An antibody Fv against ribosomal protein bS20

An arginine projects from a helix of the target and, in the starting model, lies among the antibody's tyrosines and carboxylates. The target is small ribosomal subunit protein bS20 from Lacticaseibacillus paracasei.

Target sequence: MPQIKSAIKRVKTQEAARVRNIAQMNAMRTAVKKFKTATEQNADNSQDLYKAAARAIDMANSKGLIKKNKAGRDKSRLSALLNK

Starting antibody: VH: EVQLVQSGAEVKKPGASVKVSCKASGYTFTYYLDHWVRQAPGQGLEWIGYIIPTLGDTTYRRKFQGRVTMTADTSTSTVYMELSSLRSEDTAVYYCARVVYDYDGEQKDYWGQGTLVTVSS VL: DVQVTQSPSSLSASVGDRVTITCRSSQSVVDDDGDNYLSWYLHKPGKAPQLLIYEASKRASGVPDRFSGSGSGTDFTLTISSLQPEDFATYYCQQTYDDDQTFGQGTKVEIK

Backbone model:
Amino acid sequence: MPQIKSAIKRVKTQEAARVRNIAQMNAMRTAVKKFKTATEQNADNSQDLYKAAARAIDMANSKGLIKKNKAGRDKSRLSALLNK
Amino acid sequence: EVQLVQSGAEVKKPGASVKVSCKASGYTFTYYLDHWVRQAPGQGLEWIGYIIPTLGDTTYRRKFQGRVTMTADTSTSTVYMELSSLRSEDTAVYYCARVVYDYDGEQKDYWGQGTLVTVSS
Amino acid sequence: DVQVTQSPSSLSASVGDRVTITCRSSQSVVDDDGDNYLSWYLHKPGKAPQLLIYEASKRASGVPDRFSGSGSGTDFTLTISSLQPEDFATYYCQQTYDDDQTFGQGTKVEIK
């Protein structure tokens, strides 16, 4: 039954990768939302939260989860919220 | 309001390089993308790439990879596009375009006047 | 490679006409947030291109409301509800989803 064990291992490996990718995307979205909320409240730490969101976006791009132009657009769009 | 002023027309020989400048004046944004687009005679628009000047991040269209370099001098609000190993098919009007987003998330584009680059023997 | 193809390549129209231009992408240009990376530009000889529509359907600042965009995924449409004299130009769609961004071949709108 080696083929069956190989298939089970591939399914488990694919599931672990899927879970990691979902977690990474959710971490990026959480950092972005935290920054947006801070700008709505004029919080003193908005610049620091922008930097954290930008790093999370860049990390998602480096892992191939988002395209480079999406990363660039999203960082630029988020930075506009600092010009309030 | 925001203006992008490009360097003047250039005539180059095949194999040479050209460096086109694009200087911004007026309101300065913290983060923006500076694109370069060209149009050869009788042809459509062609995207070359962009730079995020405050970060130095670049993305180049694959066909230009290895021949194009984009740089920025944020102290003078100027970006540059250098194209090397020029060929006659590189004859075109080259545009810079700044893409910014306002507070409401709306996209705004600001375009330079264009720079004619002619490549001939 | 993501390519975009416009239809028609050219058309003749009169002032007041409704004009429809289509753009088809060889691959989906939608990101994981549901945003469509498809823009429309107007271009006249001797002038810089002008952004009309971004994200498939959002009008750029200062663009008249006779211009509208629609579509999602691979099939997109630019509509000019009532053509004006200043609207005779070449129109381009552009996908900005792929790292290699590409323009369509253009649609020339000429006076009839």
């Amino acid at each position: 039954m080696p083929q069956i064990k190989s298939a089970i291992k591939r399914v488990k490996t694919q599931e672990a990768a899927r879970v990691r990718n979902i977690a990474q995307m959710n971490a990026m979205r959480t950092a972005v939302k935290k920054f947006k909320t801070a700008t709505e409240q004029n919080a003193d730490n908005s610049q620091d939260l922008y930097k954290a969101a930008a790093r999370a976006i860049d990390m998602a791009n480096s892992k191939g989860l988002i395209k480079k132009n999406k990363a660039g657009r999203d960082k630029s769009r988020l930075s506009a919220l600092l010009n309030k | 309001e925001v203006q992008l002023v490009q360097s003047g027309a250039e005539v180059k020989k095949p194999g040479a390089s050209v460096k086109v400048s694009c200087k911004a004046s007026g309101y300065t944004f913290t983060y923006y993308l500076d694109h370069w687009v060209r149009q050869a005679p009788g042809q459509g628009l062609e995207w070359i790439g962009y730079i995020i000047p405050t970060l130095g991040d670049t993305t180049y269209r694959r066909k230009f990879q290895g021949r194009v370099t984009m740089t920025a001098d944020t102290s003078t609000s100027t970006v540059y596009m250098e194209l090397s190993s020029l060929r006659s098919e590189d004859t075109a009007v080259y545009y810079c375009a700044r893409v910014v987003y306002d507070y409401d998330g709306e996209q705004k584009d600001y375009w330079g006047q264009g720079t004619l680059v002619t490549v001939s023997s | 490679d993501v390519q975009v193809t416009q239809s028609p390549s050219s058309l003749s129209a009169s002032v007041g006409d409704r004009v429809t231009i289509t753009c088809r992408s060889s691959q989906s240009v939608v990101d994981d947030d549901g945003d469509n990376y498809l823009s429309w530009y107007l271009h006249k000889p001797g002038k810089a291109p002008q952004l009309l529509i971004y994200e498939a359907s959002k009008r750029a600042s200062g663009v008249p409301d006779r211009f509208s965009g629609s579509g999602s995924g691979t099939d997109f449409t630019l509509t000019i509800s009532s053509l004006q004299p200043e609207d005779f130009a070449t129109y381009y769609c552009q996908q900005t989803y792929d790292d290699d961004q590409t323009f369509g071949q253009g649609t020339k709108v000429e006076i009839k």

That arginine is target Arg73. Residues are numbered sequentially along each chain, not by an antibody convention. All structures and changes in binding here are computed predictions, not measurements.

1. With light-chain Glu55Trp in place, predicted binding is far weaker than for the starting antibody, which remains the current lead. The CDR-L2 glutamate forms salt bridges with target Arg73 and Arg77. Tryptophan is bulky and neutral, so loss of charge pairing is a likely cause, although the new complex is too uncertain for its contacts to be read.

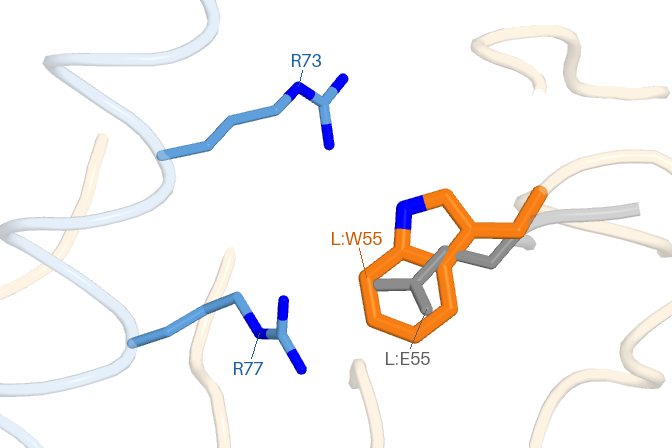
Light-chain Glu55Trp, with the old side chain in gray, the new one in orange, and target Arg73 and Arg77 in blue. Here and below, any dashes link polar atoms that lie close in one sampled model; the text counts only contacts that most of the models share.

2. As a result of heavy-chain Thr58Asp, predicted affinity increases, and this design becomes the current lead. The CDR-H2 threonine makes a backbone hydrogen bond to target Lys68, which the aspartate only grazes. Nearby, heavy-chain Ile52 and Leu55 settle against target Gly72 and Lys75, while heavy-chain Asp57 approaches the like-charged target Asp58. The gain may come from this repacking or from added negative charge near a basic surface.

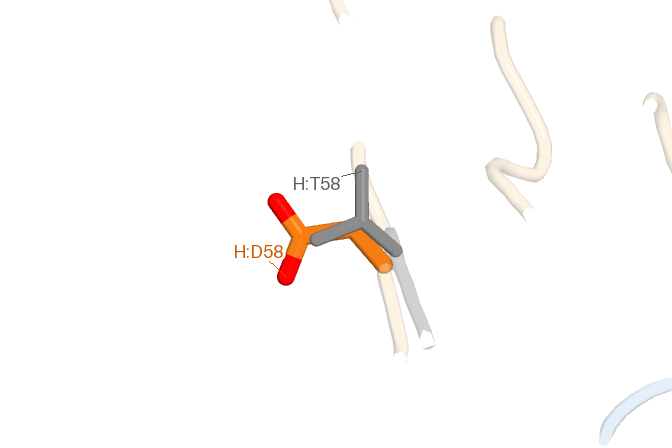
Heavy-chain Thr58Asp, with no target residue near enough to be drawn.

3. Introducing light-chain Val30Leu brings a decline in predicted binding, and valine is kept. Neither side chain has a lasting contact with the target from this CDR-L1 position. Elsewhere, heavy-chain Ile52 and Leu55 lose their packing, polar contacts form with target Lys68, and light-chain Lys58 nears target Arg77. The effect appears indirect, with no clear cause among the contacts.

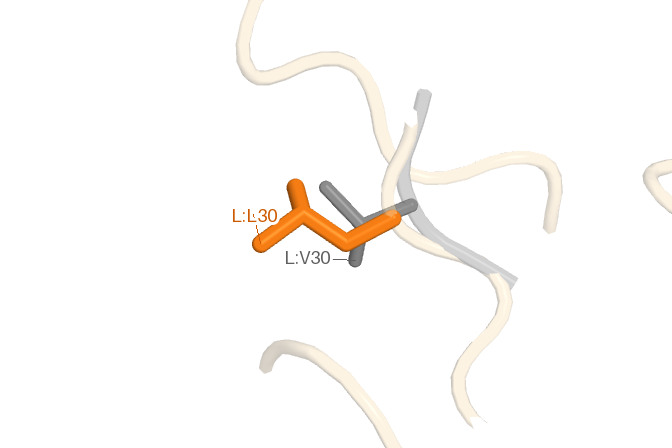
Light-chain Val30Leu, with no target residue near enough to be drawn.

4. Upon heavy-chain Tyr31Leu substitution, the complex is predicted to form more readily, making this design the current lead. The CDR-H1 tyrosine rests against target Tyr50 and Ser79 and makes a backbone hydrogen bond to Ser76. Leucine keeps that bond, packs against Ser76 instead, and adds a backbone bond to Ser79. Heavy-chain Thr30 now meets target Ser79 and Ala80, and heavy-chain Asp57 pairs with target Lys68, though heavy-chain Ile52 and Leu55 lose their packing. The smaller side chain may let the loop sit closer to the helix.

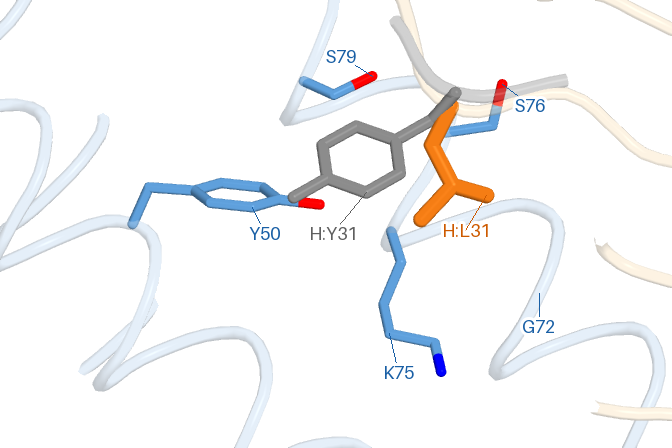
Heavy-chain Tyr31Leu with target Tyr50, Gly72, Lys75, Ser76 and Ser79.

5. When heavy-chain Tyr101Glu is present, the antibody's hold is expected to loosen greatly, and the current lead stands. The CDR-H3 tyrosine lies against target Arg73, Ser76 and Arg77; with glutamate, no reliable binding arrangement emerges. An acid might seem suited to these arginines, but it probably cannot replace the broad packing surface of the ring.

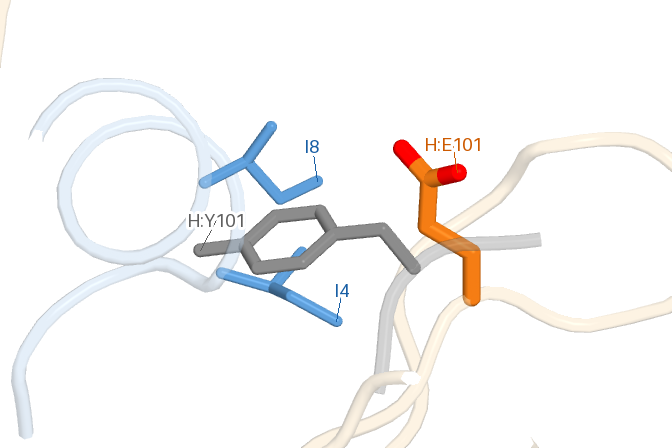
Heavy-chain Tyr101Glu, with the previous antibody overlaid on the new pose and target Ile4 and Ile8 drawn.

6. Heavy-chain Gly105Tyr has little consequence for predicted complex formation and is not adopted. The CDR-H3 glycine makes a backbone hydrogen bond to target Arg77, whereas tyrosine leans on Arg77 and Leu81. That arginine also gains a salt bridge with light-chain Asp35 and a like-charged neighbour in light-chain Lys58. These exchanges seem to cancel.

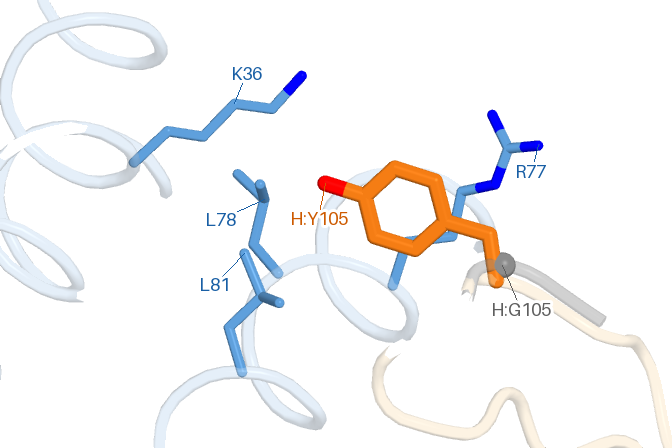
Heavy-chain Gly105Tyr with target Lys36, Arg77, Leu78 and Leu81.

7. With heavy-chain Tyr103Asp in place, modelled binding is weaker than for the current lead, so tyrosine stays. Its ring, in CDR-H3, covers target Leu81 and Lys84. Aspartate still touches Lys84 and makes a backbone hydrogen bond to it, but leaves Leu81, and heavy-chain Thr30 loses its packing. A short, charged side chain is probably a poor partner for this partly nonpolar end of the helix.

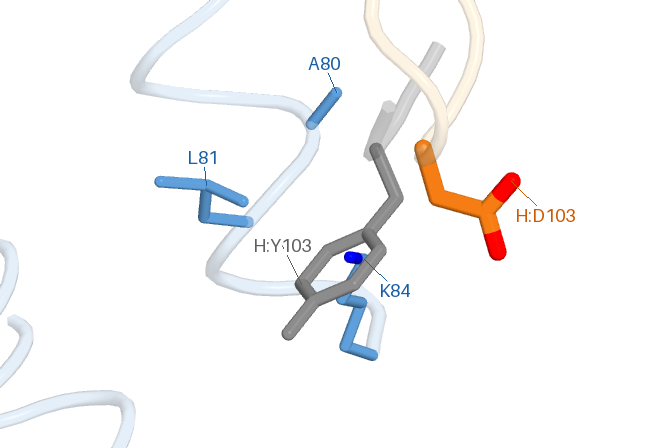
Heavy-chain Tyr103Asp with target Ala80, Leu81 and Lys84.

8. After heavy-chain Phe29Ser, computed affinity holds roughly level, and the current lead is unchanged. The CDR-H1 phenylalanine scarcely reaches target Asn83, while serine hydrogen-bonds to it. Heavy-chain Asp58, however, loses a backbone bond to target Lys68, and heavy-chain Tyr103 leaves target Leu81. A peripheral hydrogen bond competes with water and may do no more than offset these losses.

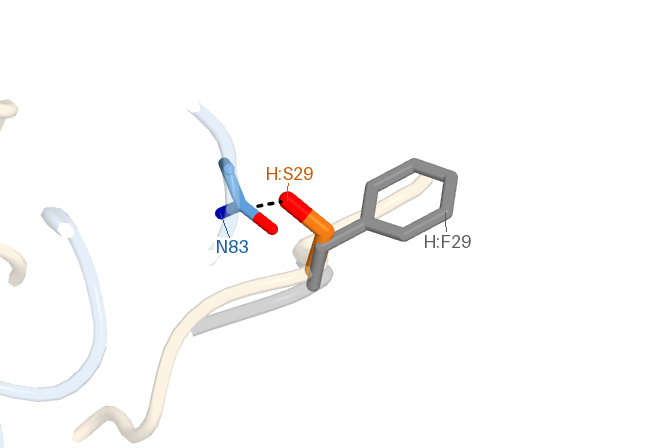
Heavy-chain Phe29Ser with target Asn83.

9. Introducing light-chain Thr96Ile lowers predicted binding, and the substitution is dropped. Both residues make the same backbone hydrogen bond from CDR-L3 to target Asn69, so the local contact does not explain the result. Farther away, heavy-chain Tyr103 shifts from target Leu81 and Lys84 to Ala80, and heavy-chain Thr30 leaves target Ser79. The larger, nonpolar residue may alter how the antibody sits.

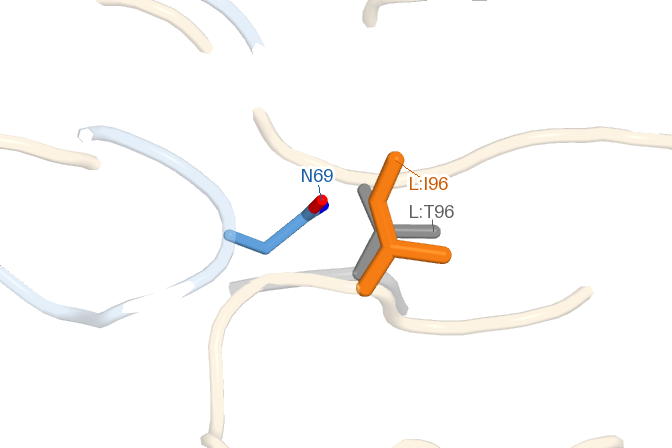
Light-chain Thr96Ile with target Asn69.

10. Upon light-chain Asp99Asn substitution, the modelled complex forms about as readily, and the current lead is retained. Acid and amide alike hydrogen-bond from CDR-L3 to the backbone of target Lys68. Such a bond needs no formal charge, which may explain the tolerance despite some shifts in heavy-chain contacts.

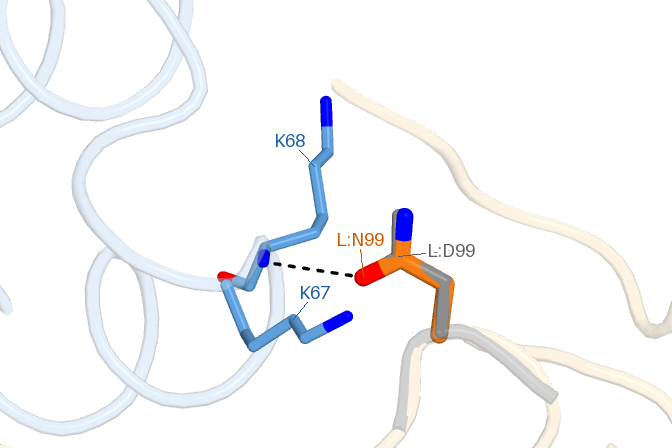
Light-chain Asp99Asn with target Lys67 and Lys68.

11. When light-chain Glu55Trp is present in the current lead, the grip on the target is predicted to loosen sharply, so glutamate stays. As in design 1, salt bridges to target Arg73 and Arg77 give way to a complex that cannot be placed reliably. The heavy-chain substitutions adopted since then apparently do not compensate.

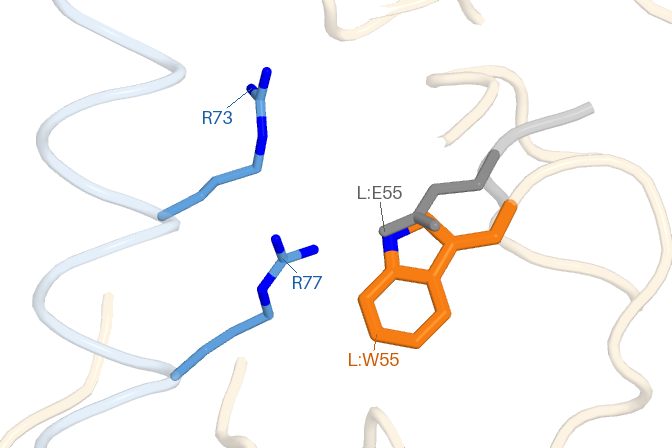
Light-chain Glu55Trp with target Arg73 and Arg77.

12. Heavy-chain Thr30Leu makes little difference to computed complex formation and is not carried forward. The CDR-H1 threonine contacts target Ser79 and Ala80, while leucine reaches Leu82 and Asn83. Heavy-chain Tyr27 gains a hydrogen bond to target Asn83, but heavy-chain Tyr101 and Tyr103 lose packing with target Ser76 and Leu81. Contact seems to be redistributed without net benefit.

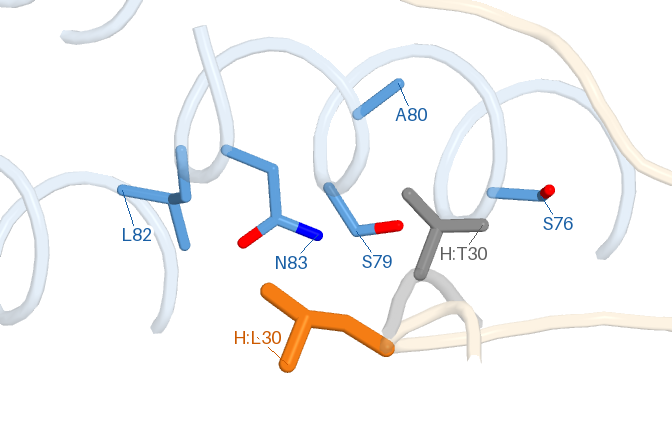
Heavy-chain Thr30Leu with target Ser76, Ser79, Ala80, Leu82 and Asn83.

13. With heavy-chain Asp57Glu in place, predicted binding is weaker than for the current lead, and aspartate is kept. This CDR-H2 aspartate forms a salt bridge with target Lys68. The longer glutamate pairs with target Lys75 instead and comes near the negative charge of target Asp58, while CDR-H1 contacts around target Ser79 rearrange. Since the charge is unchanged, reach probably matters here.

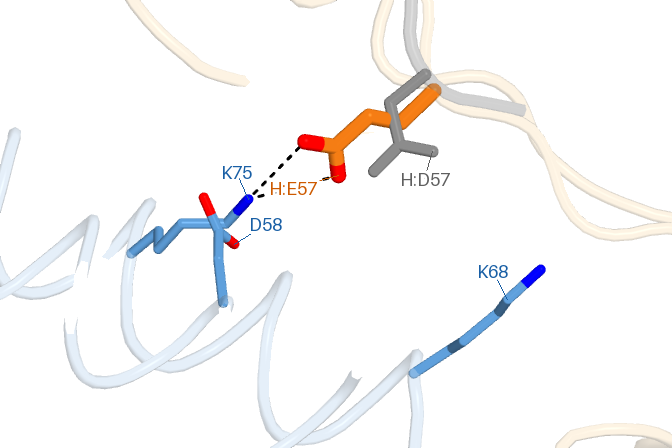
Heavy-chain Asp57Glu with target Asp58, Lys68 and Lys75.

14. As a result of heavy-chain Leu55Glu, predicted affinity increases slightly, and this design becomes the current lead. The CDR-H2 leucine only brushes target Lys75, whereas glutamate forms a salt bridge with it, and heavy-chain Leu31 packs against the same lysine. Unlike design 13, this one keeps the salt bridge to target Lys68. Repulsion may limit the gain, since the glutamate lies near target Asp58 and light-chain Lys58 nears target Arg77.

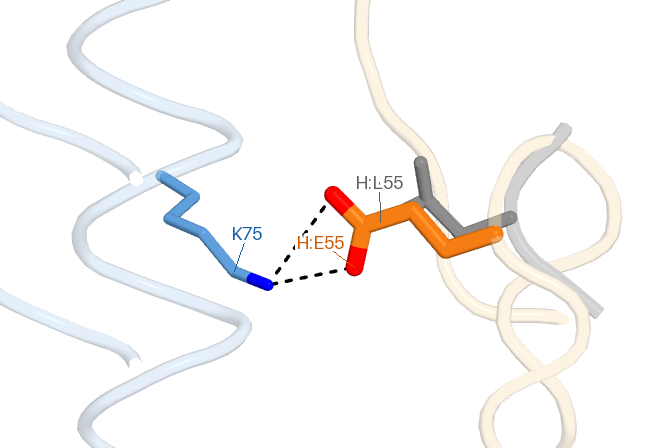
Heavy-chain Leu55Glu with target Lys75.

Design 14 is the best overall, combining heavy-chain Tyr31Leu, Leu55Glu and Thr58Asp. Its interface is modelled with confidence, and its predicted binding is far better than that of the starting antibody.

Final antibody: VH: EVQLVQSGAEVKKPGASVKVSCKASGYTFTLYLDHWVRQAPGQGLEWIGYIIPTEGDDTYRRKFQGRVTMTADTSTSTVYMELSSLRSEDTAVYYCARVVYDYDGEQKDYWGQGTLVTVSS VL: DVQVTQSPSSLSASVGDRVTITCRSSQSVVDDDGDNYLSWYLHKPGKAPQLLIYEASKRASGVPDRFSGSGSGTDFTLTISSLQPEDFATYYCQQTYDDDQTFGQGTKVEIK

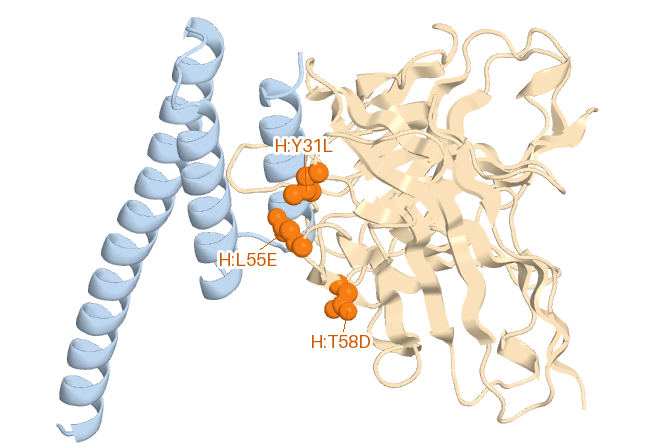
The final complex, with the target in pale blue, the antibody in pale orange, and side chains that differ from the start as orange spheres.

Against this basic, helical site, the predictions favor well-placed acids together with aromatic packing. Light-chain Glu55 pairs with target Arg73 and Arg77. Light-chain Asp31, Asp33, Asp35 and Asp98 also form salt bridges, though their importance is untested. In heavy-chain CDR-H2, the preferred set is a short Asp57 for target Lys68, an aspartate at heavy-chain position 58 and, by a slight margin, a glutamate at position 55 for target Lys75. Along the helix, the predictions favor rings at heavy-chain positions 101 and 103 and leucine over tyrosine at 31.

They disfavor exchanging those rings for acids, replacing light-chain Glu55 with a bulky neutral residue such as tryptophan, lengthening heavy-chain Asp57, and enlarging light-chain Val30 or Thr96. New contacts from heavy-chain positions 29, 30 and 105 bring no clear predicted benefit. Negative charge appears most useful where it approaches a basic target residue without giving up aromatic packing or an existing salt bridge.